# Nanobody edits at the surface of a DUF5655 protein

The target is a DUF5655 domain-containing protein from *Sphaerisporangium*.

Target sequence: MTGSISPDRQEGGGKADMAVTSDVVSQSTAAYYGTLLGGLNDGLRKHGIRGLVVRVIRLRLLFDDLGIPGYVSPELEVRGADNRLRATVTIVTGKSEPAYCVRPAGDAPQFLFPVEEGREALAYLVGTARDWQAAR

Starting nanobody, numbered sequentially along the chain: EVQLVESGGGLVQAGGSLRLSCVASGITISGNPMAWYRQPPGNERDWVATIFGKRTGYADSVKGRFTVSRDNAKNTLYLQMNSLEPEDTATYYCWDHTNNIWGQGTLVTVSS

The two are predicted to dock like this:
Amino acid sequence: MTGSISPDRQEGGGKADMAVTSDVVSQSTAAYYGTLLGGLNDGLRKHGIRGLVVRVIRLRLLFDDLGIPGYVSPELEVRGADNRLRATVTIVTGKSEPAYCVRPAGDAPQFLFPVEEGREALAYLVGTARDWQAAR
Amino acid sequence: EVQLVESGGGLVQAGGSLRLSCVASGITISGNPMAWYRQPPGNERDWVATIFGKRTGYADSVKGRFTVSRDNAKNTLYLQMNSLEPEDTATYYCWDHTNNIWGQGTLVTVSS
């Protein structure tokens, strides 16, 4: 897609640049989200379910090279006893407050749980992981 | 004994409606994520809809046409199916996510 007529100053590679930029959060935001996911992971551990909070730092390879590391929003990986990925959880921000976005690996639906509904998020995750553990 | 029993399937013309029921016995489903799946003839079982508390989710192919609901007093899960298409022909199963229990299924056939 070309930029508007108000010229090529419209950052022509916008899609790729925007995706890289929108993936990055501040260090303090990444730490906060990591704490939220860590709390959820503590609940998983109490049910004997394996979880791993994954943190990523992205180096930006932009032409002018600002050198500032980007912190990607952390992700909680939930795995069954067979080490297969059963779900991932991220923190998403809408217009009001952060929410757990729970994405099961299969066809089961993703749901958003406001962070104050962490018990419900945990219940959904436990059921998702147990299906694989109880499989015949 | 614990079981889920589906009913309400049958033969319906395209554009028609059906309401499926899934009655649970031996367990209480009100606090559980509950789902509908369907298996078209000769194909894999596909997710259709899920309900958990106030949350509902739908497969793209049924969004806007199907509505999942439950009646906790009757321990029953429902699937309202409107604007049915021949592609909706399948055996429909209810599933208790928490206990990993499936019903026996109810056949829905949509003819043109």

Structures and outcomes alike are computed rather than measured, with each ranking reflecting the quality of a variant's predicted interface.

## CDR2, CDR1 and the target's aromatic patch

The first design puts aspartate in place of Thr50 and lysine in place of Arg55, both in the binder's CDR2, and ranks far lower than the start. Thr50 originally rests on target Pro109 and Phe111, while Arg55 lies against target Phe111 and Phe113, hydrogen-bonds to the Leu112 backbone and forms a salt bridge with Glu117. The variant has no reliable pose, but a charge beside nonpolar rings and the loss of arginine's branched head are both plausible costs.

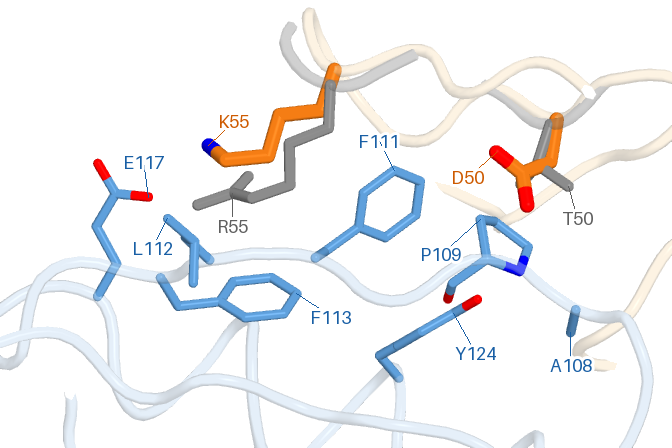
Binder Lys55 and Asp50 are overlaid on the earlier pose, with old side chains gray, new ones orange and target residues, including Pro109, Phe111 and Glu117, blue. Throughout, dashed lines are the polar contacts of just the one model drawn; only those that persist from model to model count as bonds in the text.

With leucine in place of Thr50, glycine in place of Arg55 and glutamate in place of Gly57, the nanobody also ranks far lower than the start. Its placement is uncertain. Glycine cannot supply Arg55's side-chain contacts, and glutamate adds charge where Gly57 only grazes target Pro109 and Phe111, though the effects cannot be separated.

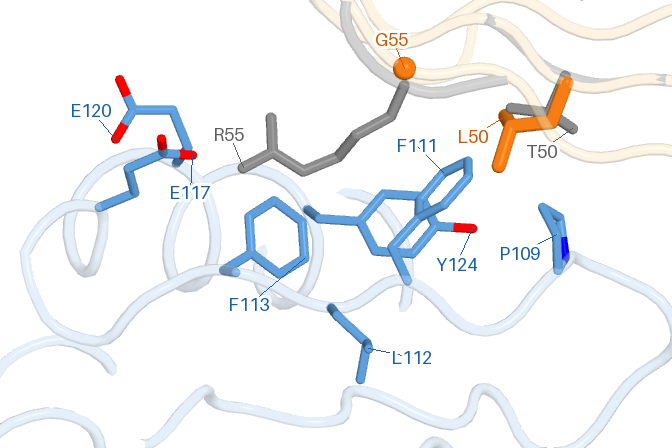
Binder Gly55 and Leu50 are laid onto the earlier pose beside target Pro109, Phe111 and Phe113.

Threonine in place of Pro33 in CDR1, leucine in place of Phe52 in CDR2 and tyrosine in place of Arg55 together rank far lower than the start. Pro33 originally meets target Tyr124, and Phe52 sits among target Phe113, Glu120 and Tyr124. Disturbing these contacts along with Arg55's may explain why no dependable pose emerges.

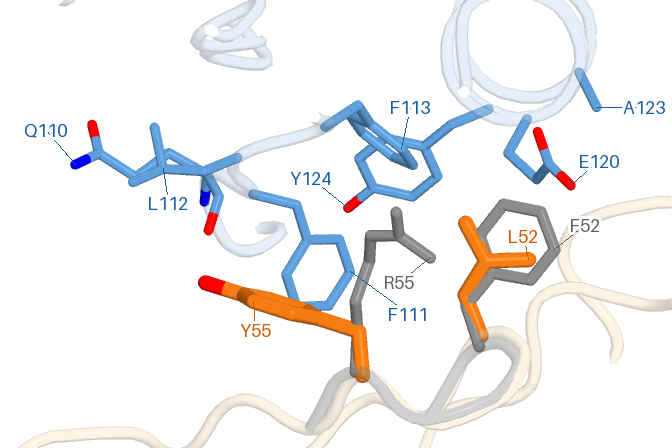
Binder Tyr55 and Leu52 appear on the earlier pose with target Phe111, Phe113 and Tyr124.

Phenylalanine in place of Arg55, as a single edit, ranks lower than the start and leaves the pose unresolved. A ring could in principle still cover target Phe111 and Phe113, but it cannot bond to Leu112 or pair with Glu117. Arginine probably suits this site because it offers both a flat surface and polar chemistry.

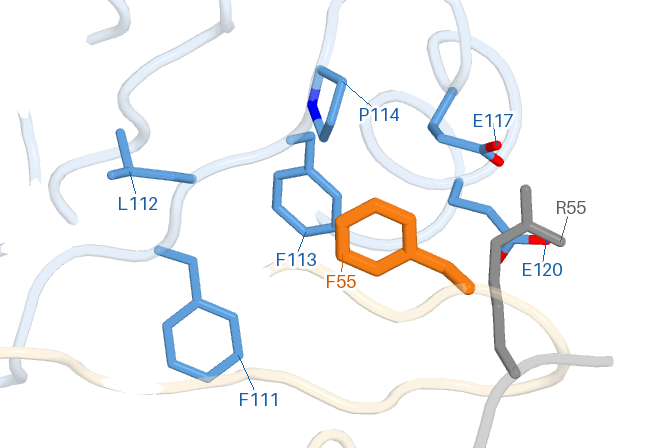
Phenylalanine in place of Arg55 is shown with target Phe111, Leu112, Phe113 and Glu117.

A design with proline in place of Arg55 and aspartate in place of Thr56 ranks far lower than the start, without a trustworthy pose. Thr56 only brushes target Phe111, so the missing arginine contacts seem the likelier cause, although proline's rigidity and the added charge may contribute.

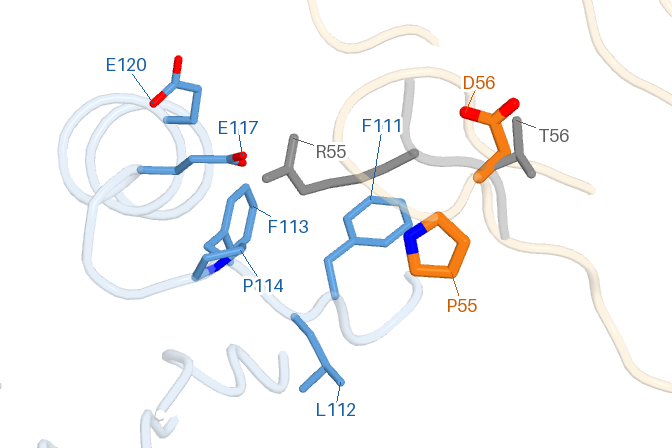
Binder Pro55 and Asp56 are superimposed on the earlier pose near target Phe111, Phe113 and Glu117.

Leucine in place of Pro33, paired with isoleucine in place of Phe52, ranks far lower than the start. Both original residues lean on target Tyr124. The new contacts are uncertain, but both replacements are nonpolar, which suggests that hydrophobicity without a matching shape is insufficient.

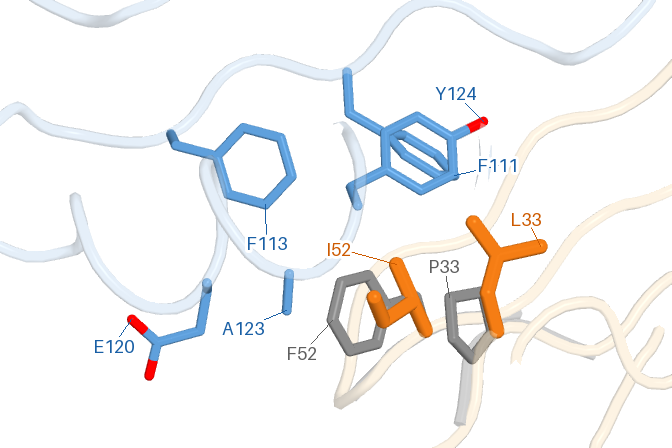
Binder Ile52 and Leu33 are set on the earlier pose with target Phe113, Glu120 and Tyr124.

The next design carries serine in place of Pro33, methionine in place of Phe52 and, in CDR3, serine in place of Asn100. It ranks far lower than the start and cannot be placed reliably. Asn100 hardly reaches target Asp131, so suspicion falls mainly on the two residues that cover target Tyr124.

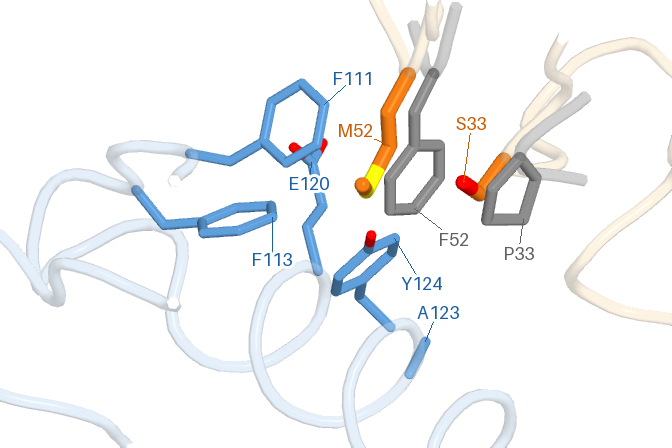
Binder Met52 and Ser33 are drawn with target Phe113, Glu120 and Tyr124.

On its own, methionine in place of Phe52 ranks far lower than the start, again with no dependable pose. This edit could therefore account for the preceding drop. A flexible chain seems a poor substitute for the rigid ring that spans target Phe113, on a strand, and Glu120 and Tyr124, on a helix.

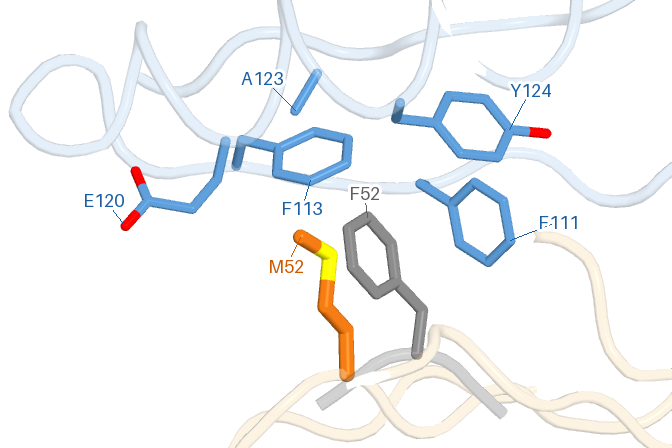
Methionine in place of Phe52 is shown among target Phe113, Glu120, Ala123 and Tyr124.

## CDR3, the target helix and the adjoining loop

Asparagine in place of Thr98, in CDR3, ranks far higher than the start and becomes the best design so far. Thr98 has no persistent target contact, whereas Asn98 lightly touches target Ala123, Gly127 and Trp132, and the binder changes its seating. Such faint contacts do not explain so large a gain, which may instead come from the shift.

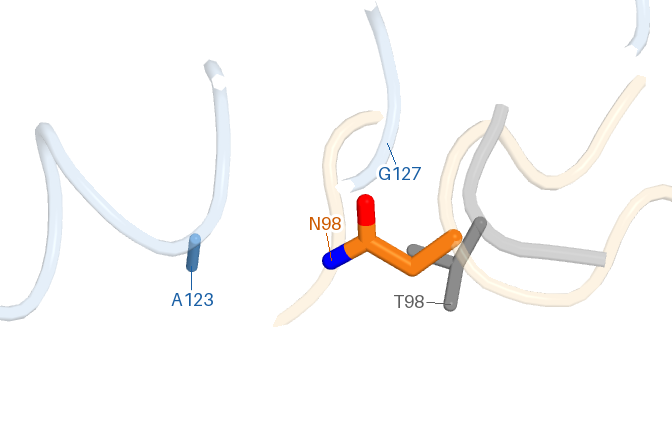
Asparagine in place of Thr98 appears beside target Ala123 and Gly127.

Keeping Asn98, the next design adds threonine in place of Pro33, isoleucine in place of Met34 and tyrosine in place of His97. It ranks higher, and all three edits are carried forward. In CDR3, His97 lies along target Tyr124, Gly127 and Thr128, hydrogen-bonding to Thr128 and the helix backbone. Tyr97 instead rests on target Ala108 and Thr128 and bonds to Trp132 through its own backbone.

In CDR1, Thr33 retains target Tyr124 and adds Thr128, while position 34 remains without stable contact. Elsewhere, framework Tyr37 gains packing and a hydrogen bond with target Asp107, Phe52 reaches target Ala123, and Thr50 loses target Phe111. The broader footprint may underlie the improvement, but no single edit can be credited.

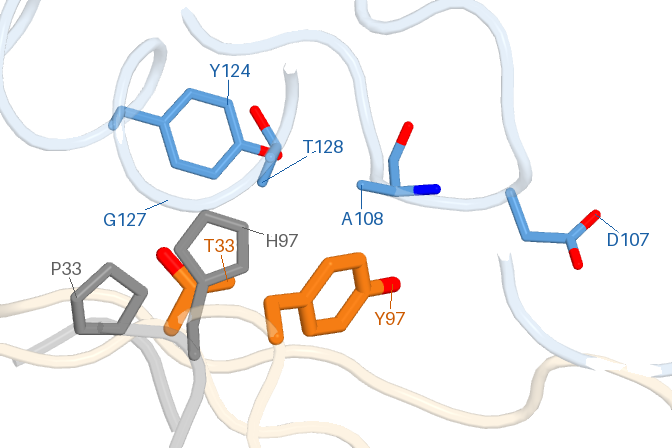
Binder Tyr97 and Thr33 are shown with target Asp107, Ala108, Tyr124 and Thr128.

Arginine in place of Tyr97 and tyrosine in place of Asn100 rank lower than the best design so far. Arg97 keeps target Thr128 and forms a salt bridge with Asp131, but gives up Ala108 and the bond to Trp132. Position 100 moves from target Trp132 to Ala134, binder Trp95 trades both of these for Asp131, and Thr33 loses target Thr128. The new charge pair apparently fails to offset the losses, notably around Trp132.

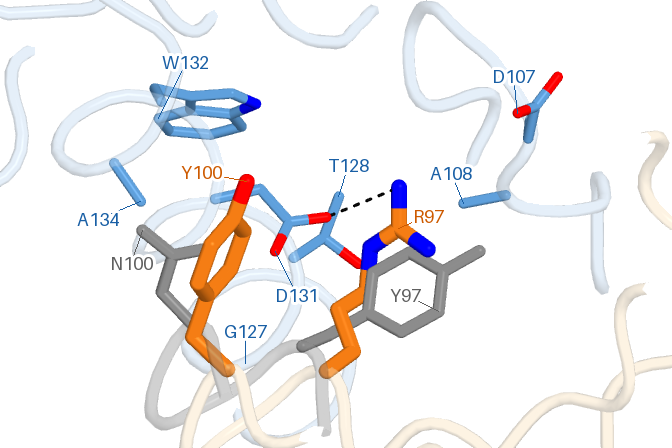
Binder Arg97 and Tyr100 are drawn with target Thr128, Asp131, Trp132 and Ala134.

## The binder loops along the target helix

With glutamine in place of Phe52 and alanine in place of Gly57, the design ranks far lower than the best so far and lacks a reliable pose. A polar amide probably cannot replace the ring lying against target Phe113, Glu120, Ala123 and Tyr124. Alanine might also crowd target Pro109 and Phe111, which Gly57 just skims.

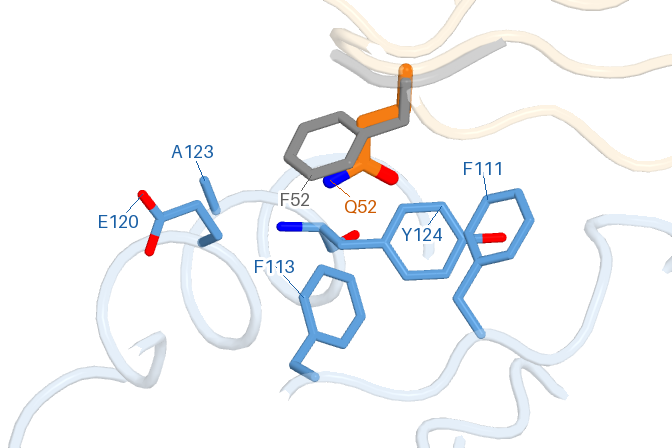
Glutamine in place of Phe52 is overlaid on the earlier pose with target Phe113, Ala123 and Tyr124.

Combining asparagine in place of Thr33, threonine in place of Asn98 and glycine in place of Asn100 gives a far lower rank than the best design so far. Asn33 holds target Tyr124 but not Thr128, and Thr98 loses Asn98's light contact with target Gly127, Arg130 and Trp132. Gly100 only grazes Trp132, and binder Tyr37 parts from target Asp107. Reversing the favorable edit at position 98 is a likely contributor, though it is not isolated here.

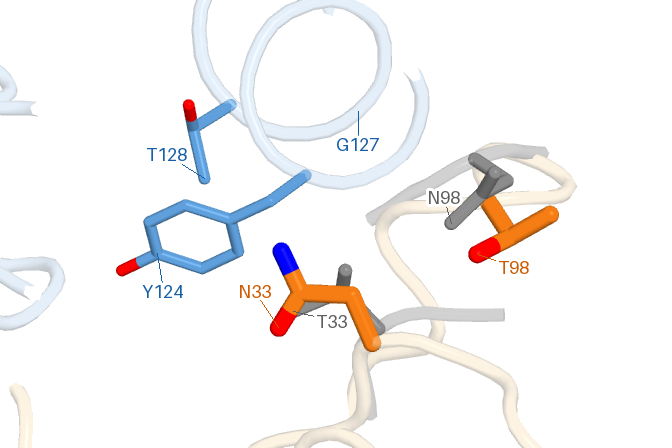
Binder Asn33 and Thr98 appear with target Tyr124, Gly127 and Thr128.

Arginine in place of Gly53, in CDR2, together with glycine in place of Asn100 ranks higher, and both edits enter the best design so far. Gly53 makes no lasting contact, whereas Arg53 lies against target Glu120 and forms a salt bridge with it. Gly100 keeps only a trace of Asn100's contact with target Trp132. The salt bridge is the more evident explanation, but neither edit is tested alone.

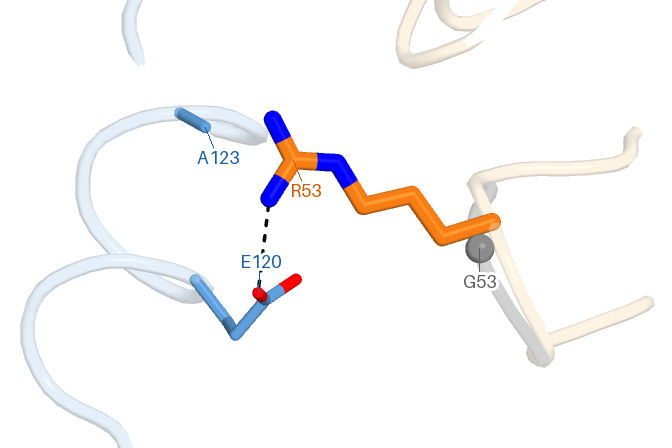
Arginine in place of Gly53 is shown beside target Glu120 and Ala123.

Tryptophan in place of Phe52 ranks lower than the design carrying Arg53 and Gly100. The larger ring still meets target Phe113, Glu120, Ala123 and Tyr124, but binder Thr33 loses its packing against Tyr124, as does Arg53 against Glu120. The extra bulk seems to displace its neighbors.

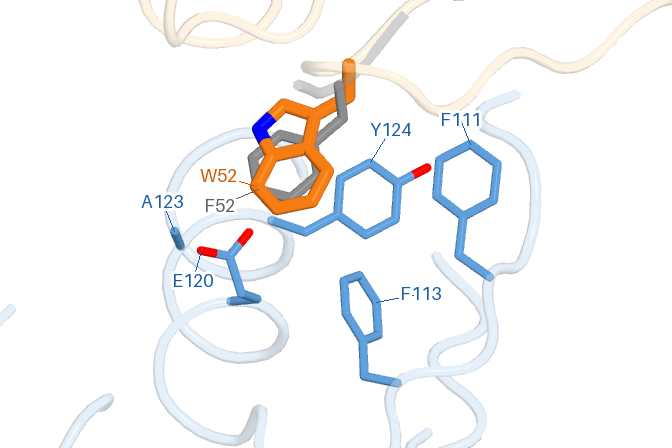
Tryptophan in place of Phe52 is drawn among target Phe113, Glu120, Ala123 and Tyr124.

## The interface as a whole

The best design overall carries Thr33, Ile34, Arg53, Tyr97, Asn98 and Gly100. It ranks far higher than the start, and its interface is predicted with confidence.

Final sequence: EVQLVESGGGLVQAGGSLRLSCVASGITISGNTIAWYRQPPGNERDWVATIFRKRTGYADSVKGRFTVSRDNAKNTLYLQMNSLEPEDTATYYCWDYNNGIWGQGTLVTVSS

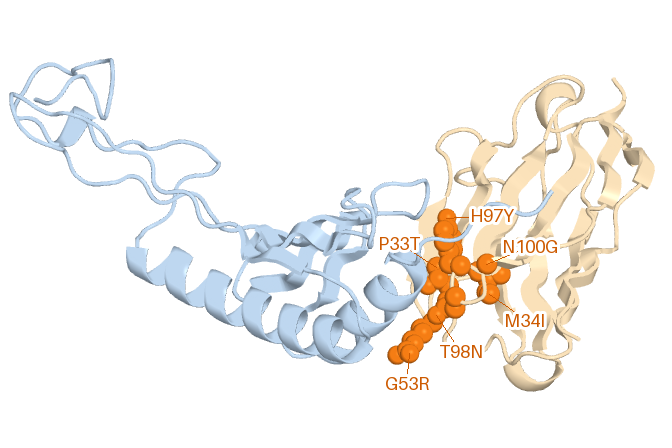
The final complex shows the target in pale blue and the binder in pale orange, with side chains that differ from the start as orange spheres.

The predictions favor a CDR2 with phenylalanine at position 52, between target Phe113 and Tyr124, and arginine at 55, covering target Phe111 and Phe113 while engaging Leu112 and Glu117. Arginine at 53, introduced alongside Gly100, complements target Glu120. In CDR3 they favor asparagine over threonine at 98, the only gain traced to a single edit. Tyr97 and Thr33, favored as part of a group, link target Ala108 and Trp132 with Tyr124 and Thr128 on the helix. Binder Tyr37, Trp47 and Thr50 cover the target loop at Asp107 and Pro109, and Trp95 rests against target Trp132.

The predictions disfavor every design that replaces Arg55, and every one that exchanges Phe52 for an aliphatic, polar or larger aromatic side chain. They also suggest avoiding edits that gain one contact at the expense of the packing around target Trp132.